# A nanobody against a streptococcal PTS EIIA domain

The surface that this nanobody covers is a largely hydrophobic patch with charged residues alongside it, built from helix, strand and loop. It belongs to a PTS EIIA type-2 domain-containing protein from Streptococcus.

Target sequence: MATNLYDIHLDLALAGRKEIYQYLATELAKDSPIDQSVILEALVWREKLGSIEIAPGVVLPHVELPGLANRIIISRLASAINWSETVNRVQLVLTIALDSQARATEQFAIKAFVRKLADEHFVHQLRKVDLKQLEIMLENL

Starting nanobody: QVQLQESGGGLVQAGGSLRLSCAASGSIYGIKSMGWYRQAPGKQREFVAISKNGKNDYAGSVKGRFTISRDNAKNTVYLQMNSLEPEDTAVYYCNVDALAGDYWGQGTQVTVSA

Predicted starting complex, target first:
Amino acid sequence: MATNLYDIHLDLALAGRKEIYQYLATELAKDSPIDQSVILEALVWREKLGSIEIAPGVVLPHVELPGLANRIIISRLASAINWSETVNRVQLVLTIALDSQARATEQFAIKAFVRKLADEHFVHQLRKVDLKQLEIMLENL
Amino acid sequence: QVQLQESGGGLVQAGGSLRLSCAASGSIYGIKSMGWYRQAPGKQREFVAISKNGKNDYAGSVKGRFTISRDNAKNTVYLQMNSLEPEDTAVYYCNVDALAGDYWGQGTQVTVSA
Repeated sequence: MATNLYDIHLDLALAGRKEIYQYLATELAKDSPIDQSVILEALVWREKLGSIEIAPGVVLPHVELPGLANRIIISRLASAINWSETVNRVQLVLTIALDSQARATEQFAIKAFVRKLADEHFVHQLRKVDLKQLEIMLENL
Repeated sequence: QVQLQESGGGLVQAGGSLRLSCAASGSIYGIKSMGWYRQAPGKQREFVAISKNGKNDYAGSVKGRFTISRDNAKNTVYLQMNSLEPEDTAVYYCNVDALAGDYWGQGTQVTVSA
């Protein structure tokens, strides 16, 4: 497992979707030549195309841009929030960033993580386990 | 675990019609395109039709006879096959390109008798 693939934030004290998107864009811009504002716009635009909720209280923001670092940000909020008029009590924000120019072999781990999200037990554990156990789960993918 | 469920294949006489369906599991996140490929015995799999970004494209050999359509609410893609010829005989595969990459169905047999 690549040491830079996962960022894990277990007690994120942000209260709204706008703040969370701004936080995510800032984090993704740290490893990328892409300006934070471009990443932010792409995250917002993706949600205009359709829902990103994958289970009750779990959202999957995702963006694919040329030169964006391949990254998974696992954000567990300190308190559940209302994300939008139709998506409520969000506590888990799972963010996928993909480099549209990367070779397929560079994205195997991210794609495996996304496929694993179909497993309700895996998602349930993402909501609850401590950092040590979470790192073990991610290494066993 | 079945992630793409194809149906609608079968035996049909030349000149007849069939309609294929493929339903994608709700666990396939971030669908970009849905389409159809086919493989006849002894041949490589070939493109048939794709629906992507609100546009439909077809292989030249089926243009005018086959129509692809999508029901995005059901994550289902259809292939209406008219004026079938024996050369259309093949296993037809559903393909979905999504956030986690490509997904393929198990295939459904279409046999067109003379």

Numbering runs sequentially along each chain and follows no antibody scheme. All structures and changes in binding described here are predicted, not measured.

The target contributes helical Lys111, Val114, Arg115, Leu117 and Ala118, strand residues His62, Glu64, Ile96 and Leu98, and loop residues Ile54 and Leu60. The binder approaches with its CDR1 and CDR3 loops, and its Lys32 forms a salt bridge with the target's Glu64. Each step makes substitutions in the reference, the best design so far, which is initially the starting nanobody.

## Step 1: Y29N and A100F

With Y29N and A100F on the binder, predicted affinity falls far below that of the reference. In the reference, Tyr29 of CDR1 lies against the target's Ile54, Leu60, Val114, Leu117 and Ala118 and hydrogen-bonds to the Leu117 backbone. Ala100 of CDR3 rests on the target's Lys111, Val114 and Arg115, its backbone hydrogen-bonding to Arg115. The variant cannot be placed reliably, but losing one ring and crowding the helix with another could both hurt.

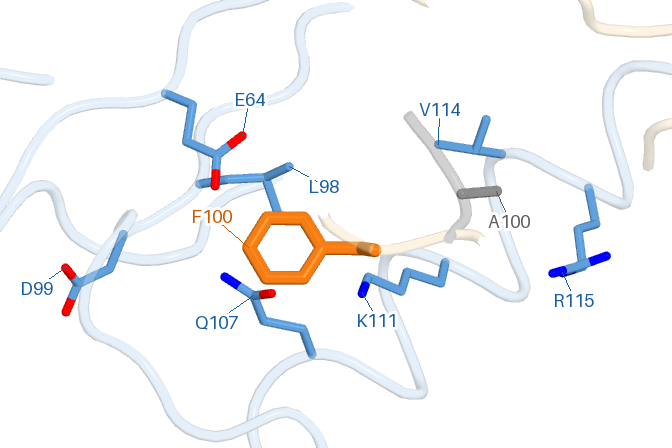
A100F laid onto the reference pose near target Lys111, Val114 and Arg115, with the old side chain gray, the new one orange and target residues blue. Here and below, any dashes link polar atoms that lie close in one sampled model; the text goes by what most predictions agree on, which may be fewer bonds.

## Step 2: G101I and D102N

Of the reference and the G101I/D102N variant, the reference is predicted to bind far better. In CDR3, Gly101 only grazes the target's Lys111 and Arg115, and Asp102 grazes Arg115. The new contacts are uncertain. Isoleucine may restrict a loop that needs glycine's freedom, while asparagine removes a negative charge near the arginine.

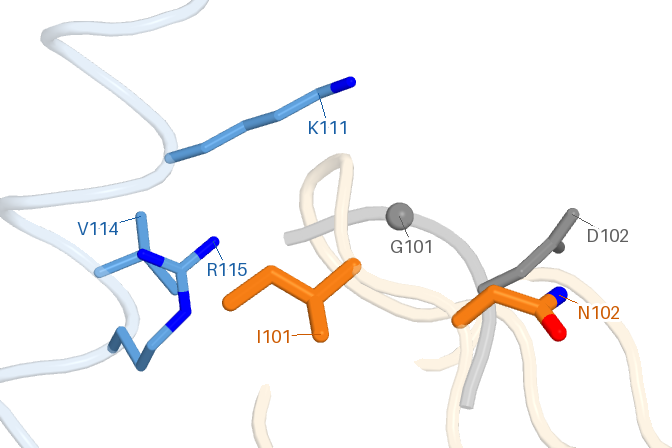
G101I and D102N beside target Lys111, Val114 and Arg115.

## Step 3: A100L and D102E

Benchmarked against the reference, A100L/D102E ranks lower for predicted binding. No dependable pose emerges. Glutamate keeps the charge of Asp102, whereas leucine adds bulk where Ala100 already meets the target's helix, making leucine the likelier, though unproven, cause.

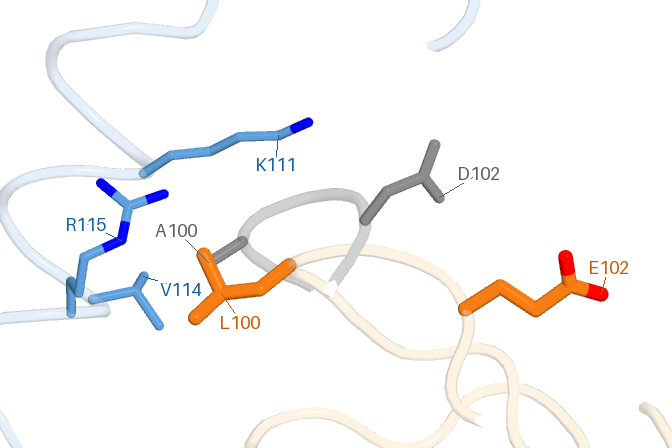
A100L and D102E near target Lys111, Val114 and Arg115.

## Step 4: L99F and G101L

Provided L99F and G101L are present, the binder's hold is expected to loosen. Leu99 of CDR3 sits against the target's His62 and Val114, and the variant's position is unresolved. A rigid ring may fit there less well than leucine, or the loop may not tolerate a side chain at 101.

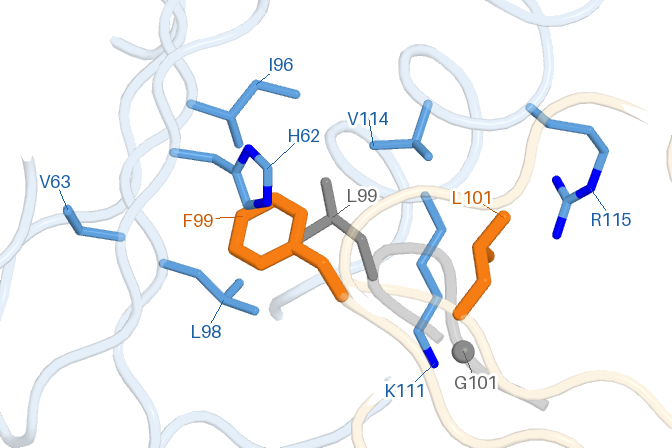
L99F and G101L with target His62, Ile96, Lys111, Val114 and Arg115.

## Step 5: G101P and D102L

G101P/D102L versus the reference gives a large predicted advantage to the reference. Both original residues make only glancing contact, and the model cannot settle the variant's placement. Proline constrains the backbone and leucine removes an acid near the target's Arg115, so loop shape or charge may matter here.

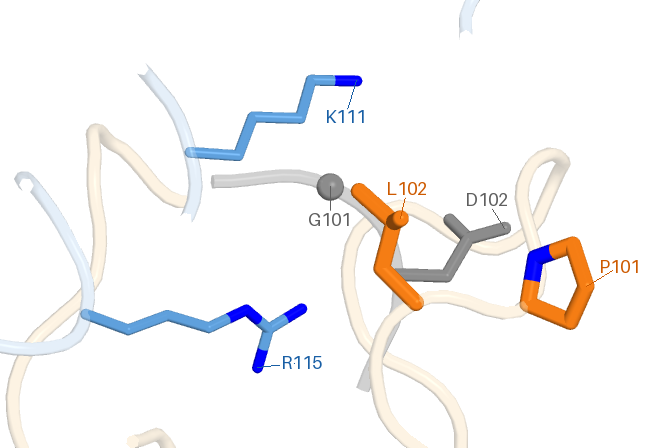
G101P and D102L laid onto the reference pose beside target Lys111 and Arg115.

## Step 6: Y29F and Y103R

The predicted effect of Y29F with Y103R on affinity is detrimental. Phenylalanine keeps the ring at 29 but lacks the hydroxyl that can bond to the target's Leu117. Tyr103 of CDR3 leans on the target's Arg115, so arginine there could replace a favorable contact with repulsion. Without a trustworthy pose, this remains an inference.

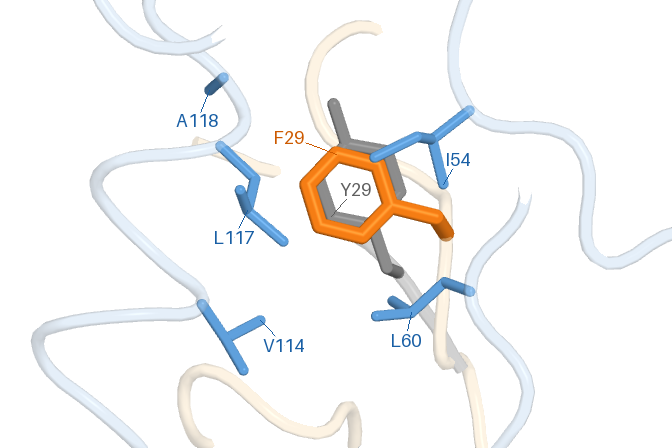
Y29F among target Ile54, Leu60, Val114, Leu117 and Ala118.

## Step 7: A100Y and Y103H

The variant carrying A100Y and Y103H has a sharply reduced predicted affinity. Its binding geometry is unclear. Tyrosine may be too large for the space Ala100 occupies against the target's helix, and histidine offers the target's Arg115 a smaller, more polar ring.

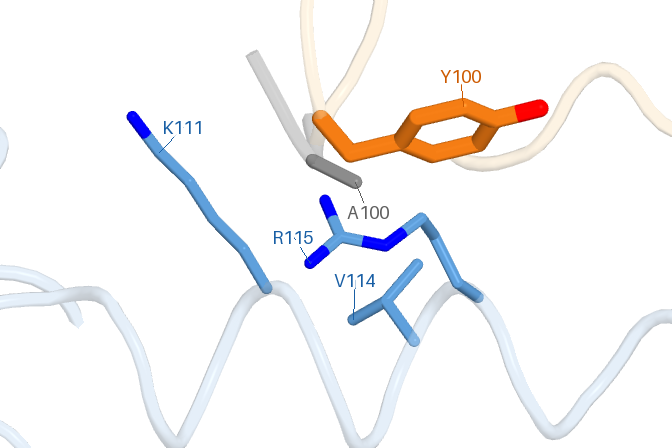
A100Y facing target Lys111, Val114 and Arg115.

## Step 8: A100L and Y103L

Between the reference and A100L/Y103L, the better predicted binder is the reference, by a wide margin. The variant has no reliable placement. Step 3 also contains A100L and loses less, which suggests that leucine at 103, lacking an aromatic face for the target's Arg115, is a costlier partner than glutamate at 102.

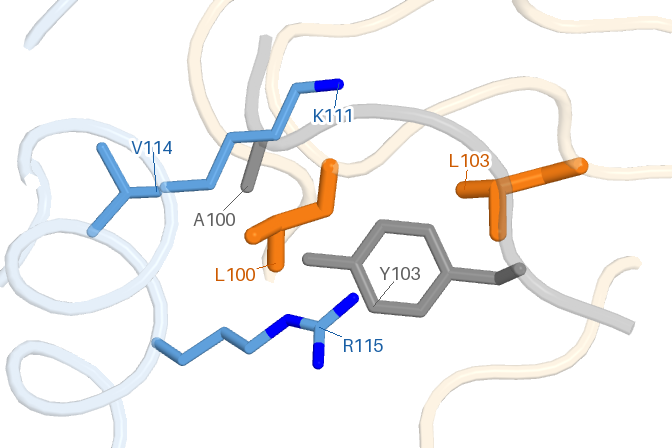
A100L and Y103L beside target Lys111, Val114 and Arg115.

## Step 9: Y29H and Y103A

Set against the reference, Y29H/Y103A ranks lower in predicted binding. Histidine brings polarity to the hydrophobic patch around the target's Ile54 and Leu60, and alanine removes the ring that meets Arg115. The new interface is undetermined, and nothing in the contacts explains why this costs less than several gentler changes.

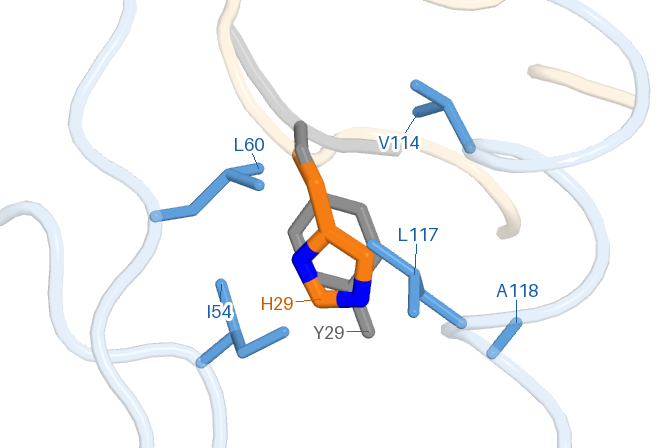
Y29H near target Ile54, Leu60, Val114, Leu117 and Ala118.

## Step 10: G101Y and D102Y

With G101Y and D102Y in place, the binder's grip is expected to weaken greatly. Large rings replace small residues at the fringe of the target's Lys111 and Arg115, and no convincing pose results. As in steps 2 and 5, the glycine and the acid disappear together, so their roles cannot be separated.

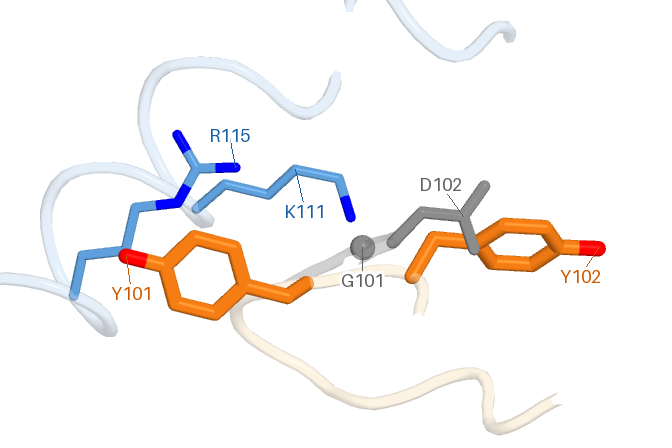
G101Y and D102Y next to target Lys111 and Arg115.

## Step 11: G30Y and L99I

Comparing G30Y/L99I with the reference, the predicted advantage lies heavily with the reference. Gly30 of CDR1 just brushes the target's His62, and tyrosine may find no room there. Isoleucine branches nearer the backbone than leucine, perhaps spoiling the fit to His62 and Val114. The variant's own contacts cannot be established.

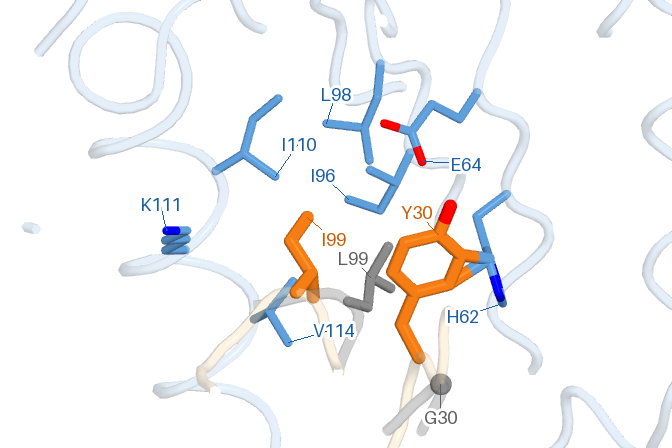
G30Y and L99I near target His62, Glu64, Ile96 and Val114.

## Step 12: L99N and Y103V

The computed effect of L99N with Y103V is strongly detrimental. The model finds no clear binding mode. Asparagine puts a polar amide where leucine meets the target's His62 and Val114, and valine shortens the reach toward Arg115, so both probably sacrifice packing.

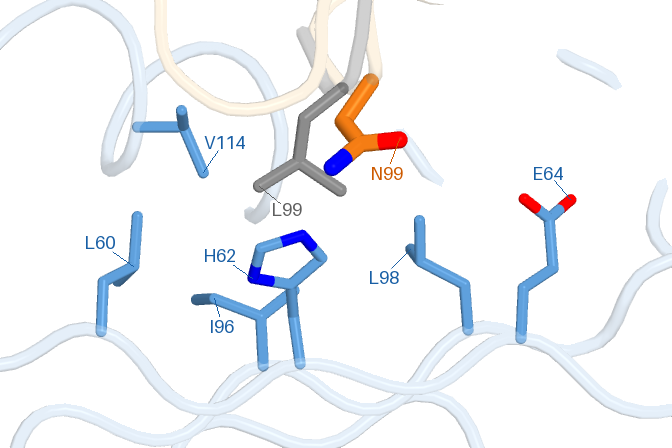
L99N laid onto the reference pose among target Leu60, His62, Ile96 and Val114.

## Step 13: S27Q and A100G

With S27Q and A100G on the binder, predicted affinity rises above that of the reference. Gln27 in CDR1 only brushes the target's Ala118, as serine did. Gly100 gives up alanine's packing against the target's Lys111, Val114 and Arg115 but keeps the backbone hydrogen bond to Arg115. The binder's Tyr29 also loses its bond to the target's Leu117.

These losses do not explain a gain. Glycine may let CDR3 settle more comfortably against the helix, consistent with the poor showing of larger residues at 100, but Gln27 may also contribute. Both substitutions carry forward into the new reference.

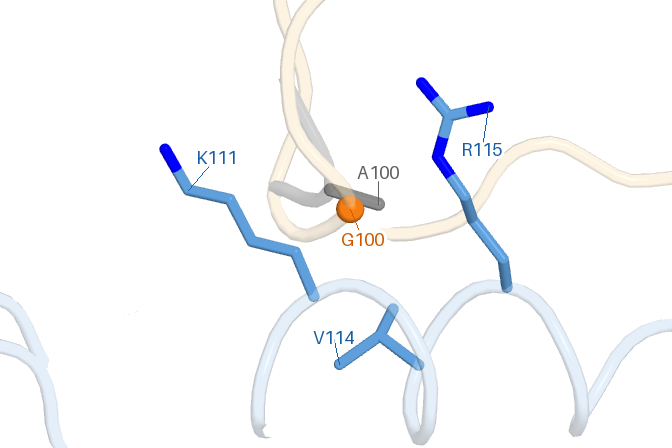
A100G beside target Lys111, Val114 and Arg115.

## Step 14: G30Y and Y103D

Of the new reference and G30Y/Y103D, the reference is the far stronger predicted binder. The variant cannot be positioned with confidence. Tyrosine may again crowd the target's His62. Aspartate complements the charge of the target's Arg115, yet any benefit appears outweighed by that crowding or by losing the Tyr103 ring.

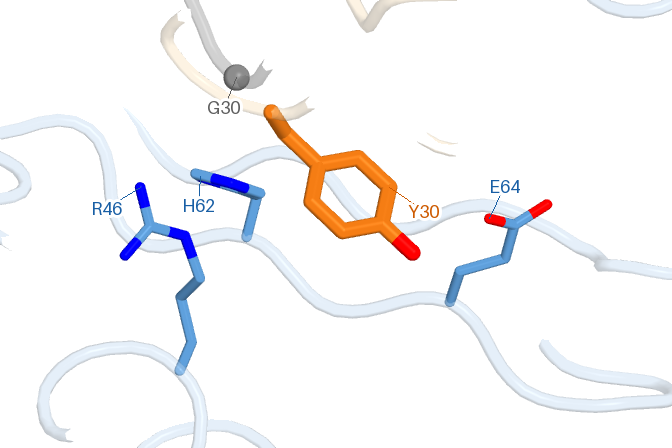
G30Y near target Arg46, His62 and Glu64.

## Step 15: Y29H and G100Y

Benchmarked against the reference, Y29H/G100Y ranks far lower for predicted binding. The reference's Tyr29 rests on the target's Ile54, Leu60 and Leu117, while Gly100 bonds to Arg115 through its backbone. The variant's pose is unreliable, but a polar ring on that patch and bulk against the helix are both plausible liabilities.

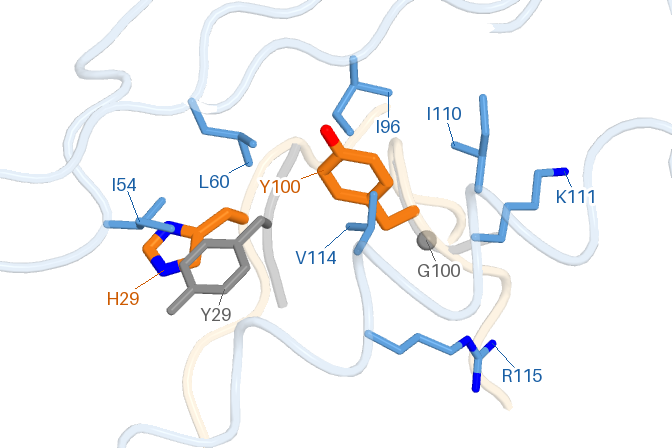
Y29H and G100Y laid onto the reference pose near target Ile54, Leu60, Val114 and Arg115.

## Step 16: Y29F and D102E

Provided Y29F and D102E are present, the binder's hold is expected to tighten. Phe29 keeps the contacts with the target's Ile54, Leu60 and Leu117 and adds Ala118. With the bond to Leu117 already gone, the tyrosine hydroxyl may be dispensable on this nonpolar surface. Glu102 retains both the charge and the backbone hydrogen bond to the target's Arg115 that Asp102 makes in this reference.

Neither substitution can take sole credit. Each appears in an earlier losing pair (steps 3 and 6), so partners or background evidently matter. Both carry forward into the new reference.

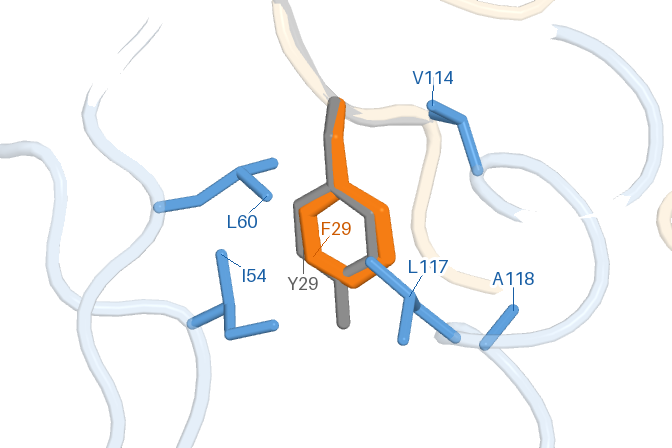
Y29F among target Ile54, Leu60, Val114, Leu117 and Ala118.

## Step 17: L99E and G100N

L99E/G100N versus the reference gives a large computed advantage to the reference. Leu99 now nestles against the target's Leu60, His62, Ile96 and Val114, where glutamate would probably bury a charge. Asparagine restores a side chain at 100, where Gly100 bonds to the target's Arg115. The variant yields no credible pose to distinguish these effects.

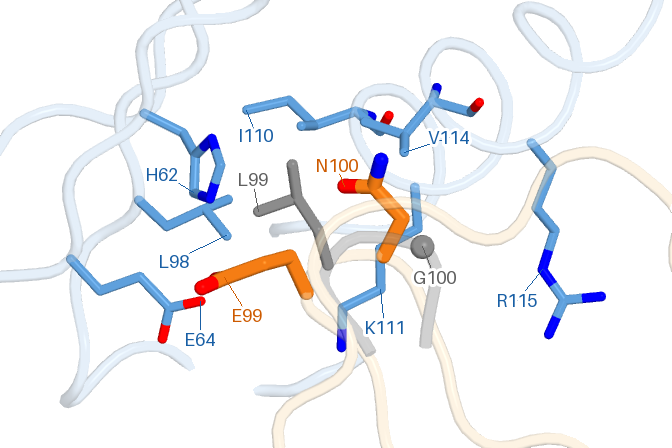
L99E and G100N laid onto the reference pose near target His62, Glu64, Val114 and Arg115.

## What this target wants from a binder

The best design comes from step 16 and carries S27Q, Y29F, A100G and D102E. It is predicted to bind far better than the starting nanobody, and its interface is modelled with moderate confidence.

Final nanobody: QVQLQESGGGLVQAGGSLRLSCAASGQIFGIKSMGWYRQAPGKQREFVAISKNGKNDYAGSVKGRFTISRDNAKNTVYLQMNSLEPEDTAVYYCNVDALGGEYWGQGTQVTVSA

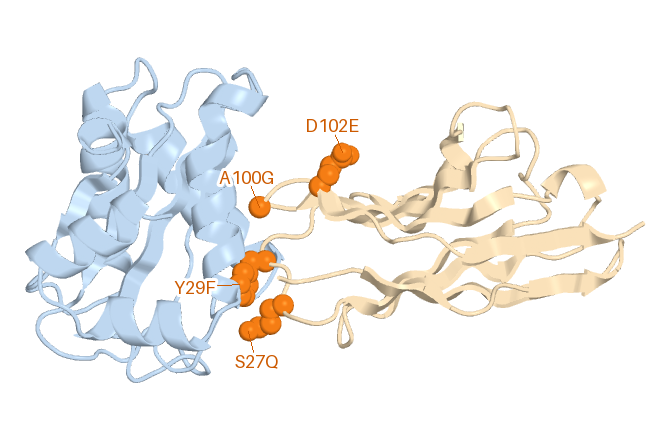
The whole final complex, with the target pale blue, the binder pale orange and side chains that differ from the start as orange spheres.

The predictions favor hydrophobic anchors at binder positions 29 and 99: phenylalanine against the target's Ile54, Leu60, Leu117 and Ala118, and leucine against its Leu60, His62, Ile96 and Val114. The binder's Lys32 retains its salt bridge with the target's Glu64, although it is never varied.

Around the target's Arg115, the favored binder has glycine at 100 and an acidic residue at 102, both hydrogen-bonding through the backbone, with the Tyr103 ring alongside. Gln27 makes little contact, and its value is unclear.

Because every substitution comes paired with another, the cautions are inferences. The predictions disfavor bulk at 100, replacing Gly30 or Gly101, polar side chains at 29 or 99, reshaping Leu99, and losing the acid at 102 or the tyrosine at 103.